Side-chain requirements of a minibinder against a Uma2 family endonuclease

The surface covered by the binder comprised one face of a helix, a short strand and several neighbouring loops of a Uma2 family endonuclease from Actinomycetospora. The binder was a helical protein of 84 residues. All structures and binding outcomes described here were predicted computationally, not measured.

Target sequence: MPSERSVPPLTPGRLPGIRLSTPTGGGYGRAVIPVAAVIAEALEAQAPADLVVVRRAPVHFPGAVVRTPALLVAGAVRASYGPTDVRLAVEVEPTDDDRTSSPAVYGEHGVPHVWRVTPEPPTIRVFALRDGVHQQVAASAHVLAHAPFRLRVDLTEPTGR

Starting binder: STLAALERLAGGEPPRNPEEILERIREAMPGRDPGKEPVTEAEGFEIFAELQKKSPRVREMAKTFARLVQEERDRREAEEAARQ

Folding the sequences together gives this model.
């Protein structure tokens, strides 16, 4: 269980000492965690003042292709988003299957970061753009990142609210 | 100025729908002539794109506007689905 409280600076009010329970498959009746909401709250809490977190906003690509990520991070609230407006797109998949790669359209049009998230077991797959292609740079329930801004998201922590 | 006026209006009661925000924008635009059309949703987003960088209050209003627009769209879609 990595739930290591890896130590980078954290969101206010989320101090160390929080422990992980395991998500693995021996148990019955485990609740599905609403991971999009957890991620949205974490990003909103940590985002610098010049970035916004927007939920369920369509991104319009050339060729009439549209993706609607669960969340995006942008420099401004807009009526319409194109790829150059998006710093991070977060897509949530209902299952962890063979389609865990980043949708090609994001990398083809220069979106610098994509997260692909599966809720059970909770996993964030982080993709960064390298040479025009998104490459997976992490797969974890616990993300520590410097882009699109300095942030931490830990899906292994219970929402102890 | 439009920015200053909008900042004052942002300190009022929480808006309940996108139209209330659009009305505040219209009130903040003294150059908008009588007999004018209501500020459209698209115009509202364009104005916020310019001004949200200059004011935390306006930025929060922009975020609220986007949320309310999405909620209204979701409600409309749900009503259409229910009619089948």
């Amino acid at each position: 269980m990595p739930s290591e409280r890896s130590v980078p600076p954290l969101t206010p009010g989320r101090l160390p000492g929080i422990r992980l329970s395991t998500p693995t498959g021996g148990g019955y009746g485990r609740a599905v965690i609403p991971v999009a909401a957890v991620i949205a709250e974490a990003l909103e809490a940590q985002a610098p003042a010049d970035l916004v977190v927007v939920r369920r906003a369509p991104v319009h690509f050339p060729g009439a292709v549209v993706r609607t990520p669960a969340l995006l991070v942008a420099g401004a609230v807009r009526a319409s988003y194109g790829p150059t407006d998006v710093r991070l797109a977060v897509e949530v998949e209902p299952t962890d299957d063979d389609r865990t790669s980043s949708p090609a359209v994001y990398g083809e049009h220069g979106v610098p970061h994509v997260w692909r998230v599966t809720p059970e077991p909770p996993t964030i797959r982080v993709f960064a753009l390298r040479d025009g292609v998104h490459q997976q740079v992490a797969a974890s329930a616990h993300v520590l990142a410097h882009a699109p801004f300095r942030l931490r998201v830990d899906l292994t922590e219970p929402t102890g609210r | 100025s439009t920015l200053a006026a909008l900042e004052r209006l942002a300190g009022g009661e929480p808006p309940r729908n996108p139209e209330e925000i659009l009305e505040r924008i219209r009130e903040a635009m003294p150059g908008r002539d009588p007999g004018k059309e209501p500020v459209t949703e698209a115009e509202g987003f364009e104005i916020f794109a310019e001004l949200q960088k200059k004011s935390p209050r306006v930025r929060e209003m922009a975020k609220t506007f986007a949320r309310l627009v999405q909620e209204e769209r979701d409600r409309r879609e749900a009503e259409e689905a229910a009619r089948q």

The starting design, which could not be placed reliably on the target, served as the first running best.

1. Q52R in binder helix 3 and A66P in helix 4 gave a predicted loss. Neither this variant nor the start had a dependable binding mode, so contacts offered no explanation, although proline may have disrupted the helix.

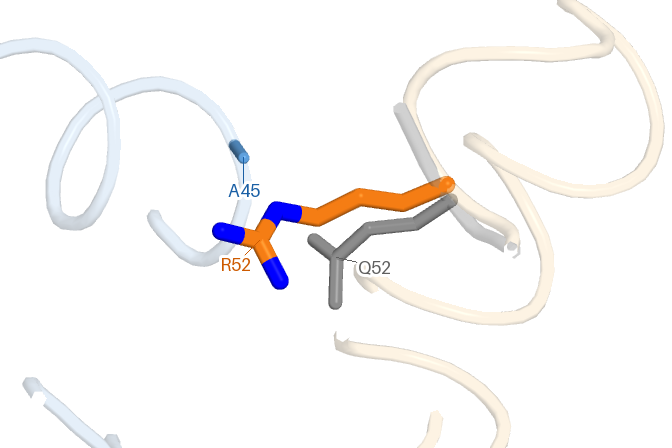
Q52R near target A45, with the old binder laid onto the new pose (old side chain gray, new orange, target blue). Here and below, any dashes link polar atoms that lie close in one sampled model; only those that persist from model to model count as bonds in the text.

2. Combining Q52R with A62P and D74E in helix 4 also weakened predicted binding. Placement remained uncertain, and a helical proline was again a plausible cause, as was the shared arginine.

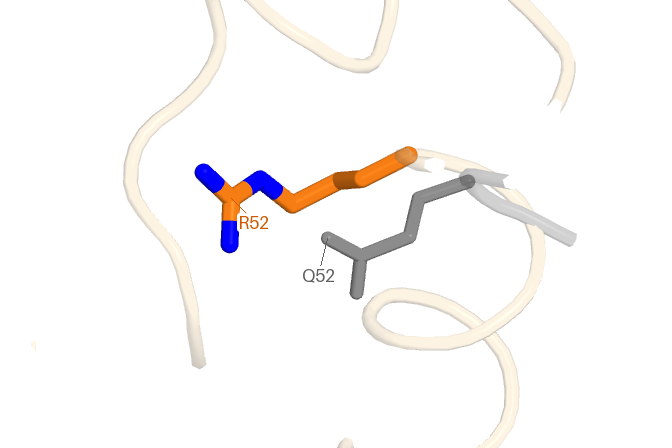
Q52R, with the old binder overlaid and no target residue near enough to draw.

3. A42Q in helix 3 and K63R in helix 4 produced a predicted gain and were carried forward. The binder now had a defined position, with Q42 hydrogen-bonded to the backbone of target A79 and R63 to that of target L51. Glutamine supplies an amide that alanine lacks, and arginine offers a broader array of donors than lysine, so either could have helped.

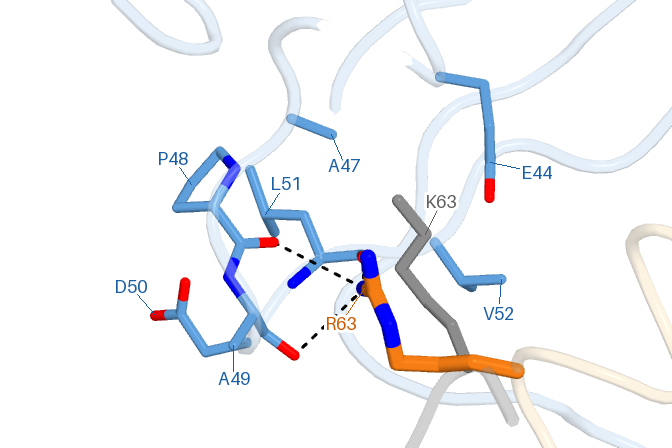
K63R beside target E44 and A47 to V52.

4. Predicted binding was far weaker with F45M and I47F in helix 3. Binder F45 had rested against target V77, whereas I47 had made no consistent contact. The variant could not be positioned reliably, perhaps because flexible methionine replaced the aromatic ring poorly.

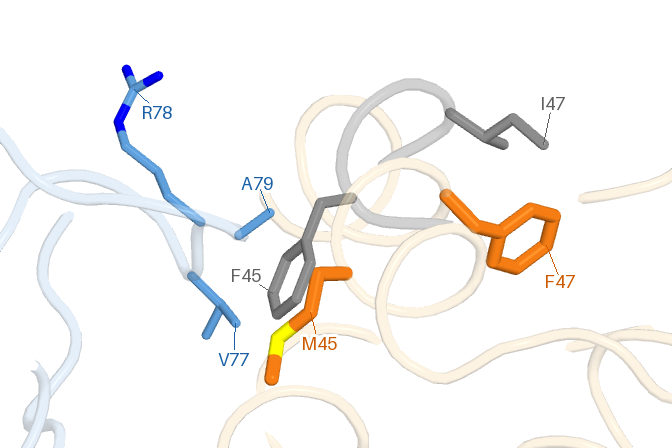
F45M and I47F with target V77, R78 and A79.

5. F45Y, together with Q70G and E77Y in helix 4, was far superior by the score and became the running best. The binder shifted, and its residue 45 moved from target V77 to A79. G70 only grazed target R55, against which glutamine had packed, while Y77 lay against target R56 in place of glutamate's salt bridge. Binder E46 also paired with target R78, and binder F48 and F65 reached target V77. Added aromatic packing may have outweighed the lost charge pair, but no substitution could be credited alone.

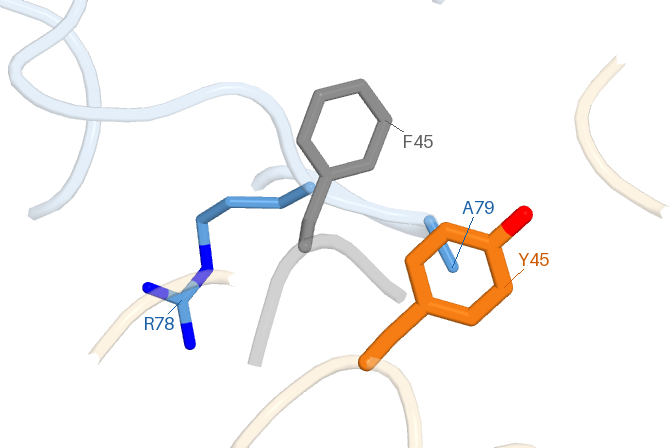
F45Y near target R78 and A79, with the old binder overlaid.

6. L51Y in helix 3 and E71R in helix 4 strengthened predicted binding, and both were retained. Neither side chain at binder position 51 engaged the target consistently. Binder E71 had only brushed target R55, whereas R71 formed a salt bridge with target E41, which probably offset its closeness to the positive R55. As the binder moved, Q42 regained its bond to target A79 and Y45 returned to target V77, while E46 and F48 lost their contacts with target R78 and V77.

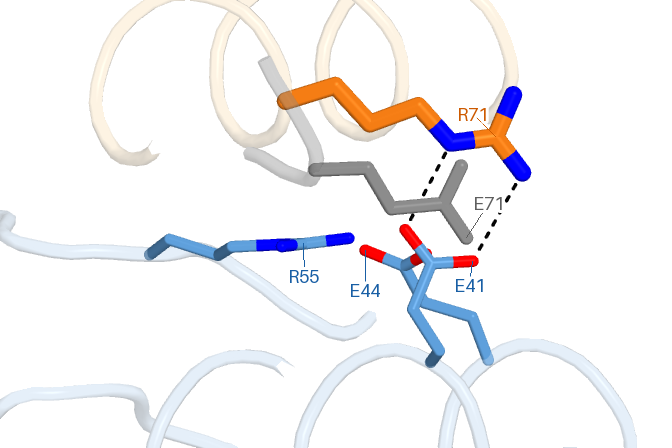
E71R among target E41, E44 and R55, with the old binder overlaid.

7. Q52G, D74R and Y77E caused a large predicted loss. Binder Q52 had packed against target A76 and bonded to the V77 backbone, D74 had formed salt bridges with target R55 and R56, and Y77 had covered target L10, L15 and R56. No reliable placement remained. Removing the amide, facing arginines with another arginine and bringing charge to the leucines could each have contributed.

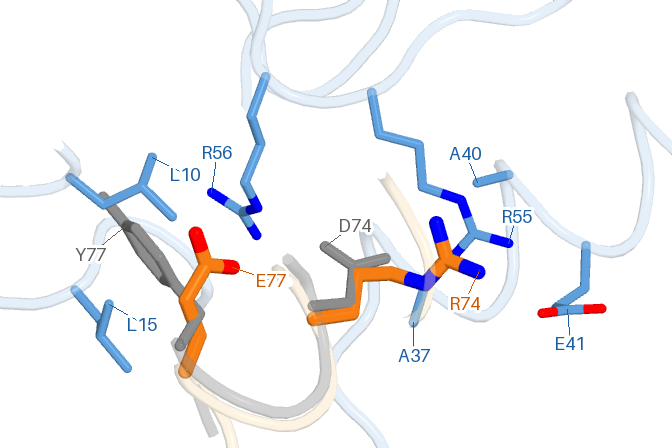
Y77E and D74R laid onto the earlier pose, near target L10, L15, R55 and R56.

8. The helix 4 pair A62L and Y77L was far inferior by the score. Binder residue 62 still touched target V77, but binder L77 kept target R56 while exchanging L10 and L15 for P23, Y28 and I33. In the shifted complex, binder Y45 reached target A79 and binder A66 reached target V77, yet R63 lost its bonds to the target backbone at A47 and P48. Extra bulk at 62 or removal of the ring may have unseated the helix.

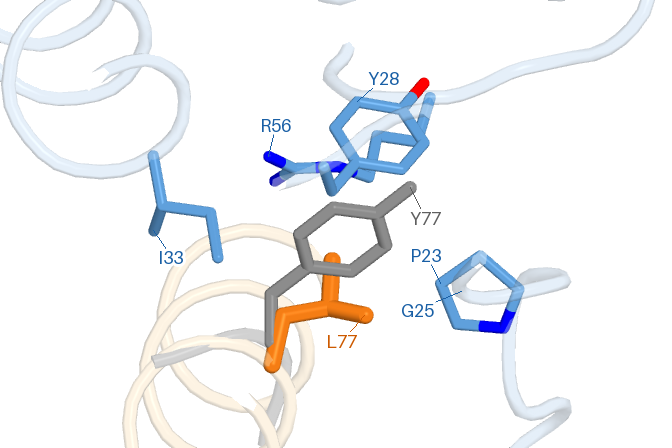
Y77L among target P23, Y28, I33 and R56, with the old binder overlaid.

9. R59I and R73Y in helix 4 weakened predicted binding. Binder residue 59 made only glancing contacts in either form. R73 had lain along target R56 and bonded to the R55 and R56 backbone, whereas Y73, in an altered pose, met target L15 and bonded to the P16 backbone. These new contacts apparently did not compensate.

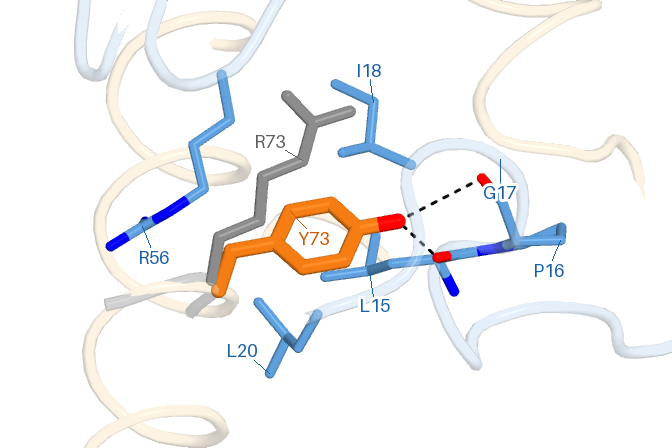
R73Y near target L15, P16 and R56, with the old binder overlaid.

10. A large predicted loss followed R63L and A81L in helix 4. In the running best, binder R63 donated hydrogen bonds to the backbone of target A47, P48, A49 and L51. Leucine preserved packing against target V52, but its side chain has no donors, which probably explained much of the loss. The binder shifted, and its residue 81 merely traded a light touch on target L15 for one on I33.

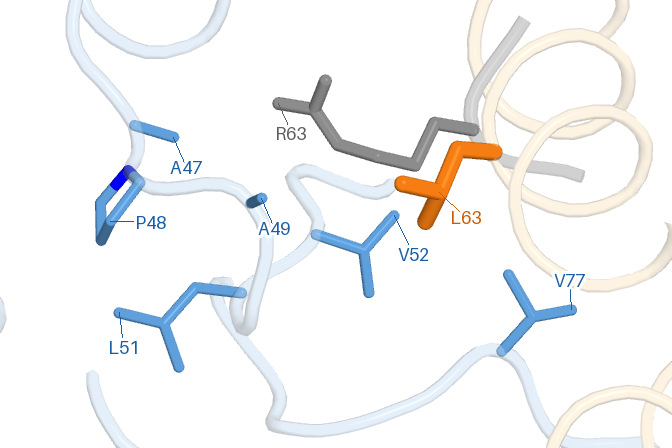
R63L beside target A47, P48, A49, L51 and V52.

11. With R63E and R67N in helix 4, predicted binding was much weaker. Binder E63 still touched target V52 but lost the backbone bonds, as expected of a carboxylate facing carbonyl oxygens. N67 hydrogen-bonded to target E44, against which arginine had packed. The binder moved and gained packing against target R56, V77 and A79, but its R71 lost the bridge to target E41 and its R73 the bond to target R55.

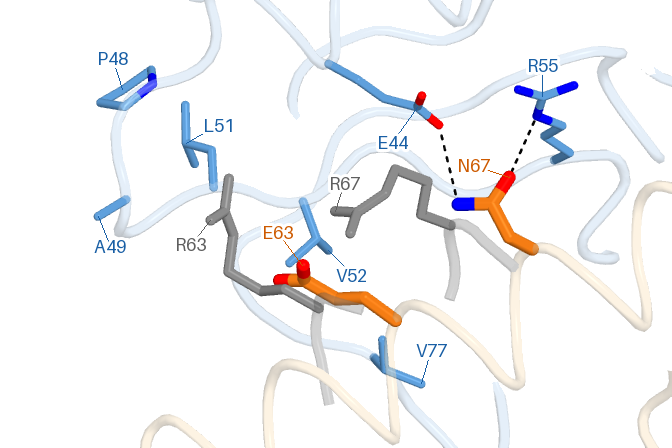
R63E and R67N with target E44, P48, A49, L51 and V52.

12. G70L and E80D in helix 4 proved far inferior by the score. Binder G70 had just reached target R55, E80 had lacked a steady partner, and the variant had no dependable placement. Leucine may have crowded the target strand, although glutamine had fitted here in an earlier pose.

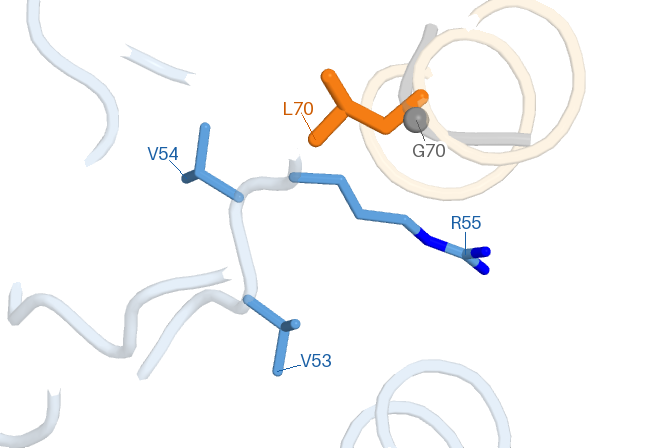
G70L laid onto the earlier pose, beside target V53, V54 and R55.

13. T40S in a binder loop and the reversion R71E gave a predicted loss. Binder residue 40 had no consistent contact either way. E71 gave up the salt bridge to target E41 and sat near the like-charged E44, supporting a preference for positive charge here. The accompanying shift also brought binder K53 near target R78, another like-charge pairing, and cost R63 its bond to target A47.

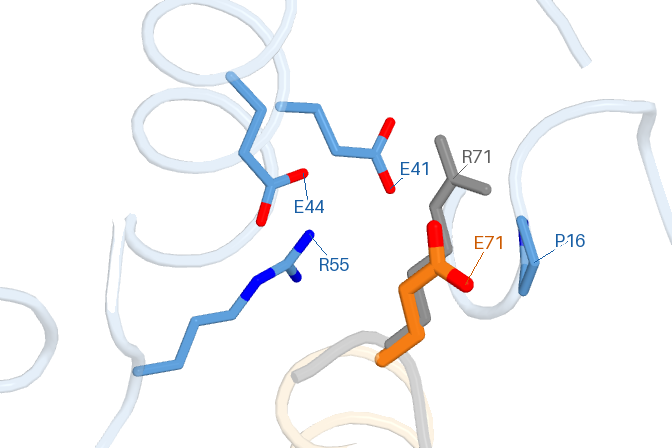
R71E with target E41, E44 and R55.

14. E41Y in binder helix 3, paired with A62L, left predicted binding far weaker. Binder E41 had not steadily engaged the target, whereas A62 had sat against target V77. The variant's position was uncertain, but a second loss involving L62 suggested limited room there.

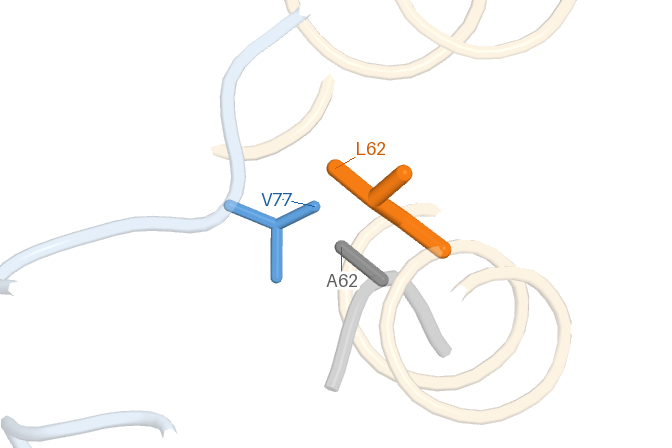
A62L beside target V77.

15. A62K and R63K brought a large predicted loss. No reliable arrangement replaced the packing of binder A62 against target V77 or the bonds from R63 to the target loop. Lysine may have been too large at 62 and, despite conserving charge, unable to reproduce arginine's bonding at 63.

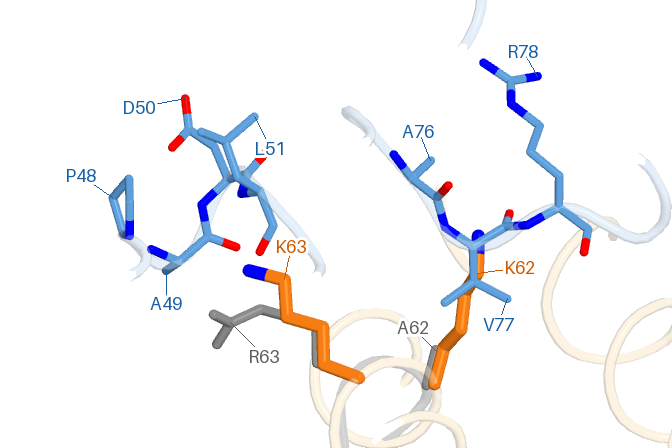
R63K and A62K laid onto the earlier pose, near target P48, A49, L51 and V77.

The overall best was variant 6, which was far superior to the start by the score and had a confidently predicted interface. It carried A42Q, F45Y, L51Y, K63R, Q70G, E71R and E77Y.

Final binder: STLAALERLAGGEPPRNPEEILERIREAMPGRDPGKEPVTEQEGYEIFAEYQKKSPRVREMARTFARLVGRERDRRYAEEAARQ

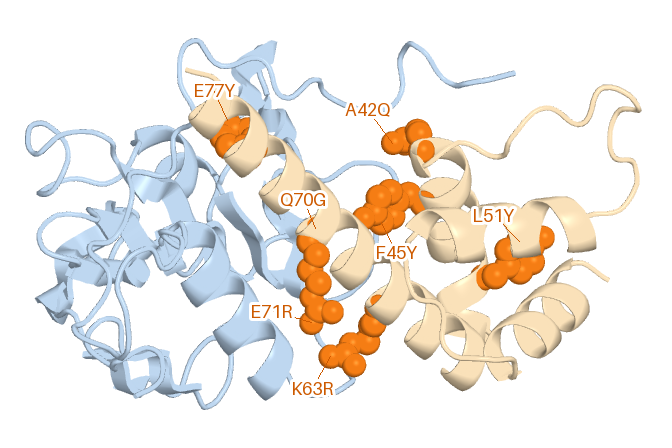
The final complex, with the target pale blue, the binder pale orange and side chains differing from the start as orange spheres.

The predictions favored an interface carried by binder helices 3 and 4, although individual preferences remained inferences because substitutions always came in groups. On helix 4, they favored arginine at 63 for the backbone of the target's A47 to L51 loop, and tyrosine at 77 for target L10, L15 and R56. Between these, binder R67 lay against target E44, R71 paired with target E41, and R73 and D74 engaged the backbone and charges, respectively, of target R55 and R56. On helix 3, glutamines at 42 and 52, an aromatic ring at 45 and alanine at 49 held the target's A76 to A79 loop. The predictions favored keeping binder positions 62 and 70 small, and disfavored helical prolines, charge reversal at 71 or 74, loss of the ring at 45 or 77, and every tested replacement of R63, even lysine.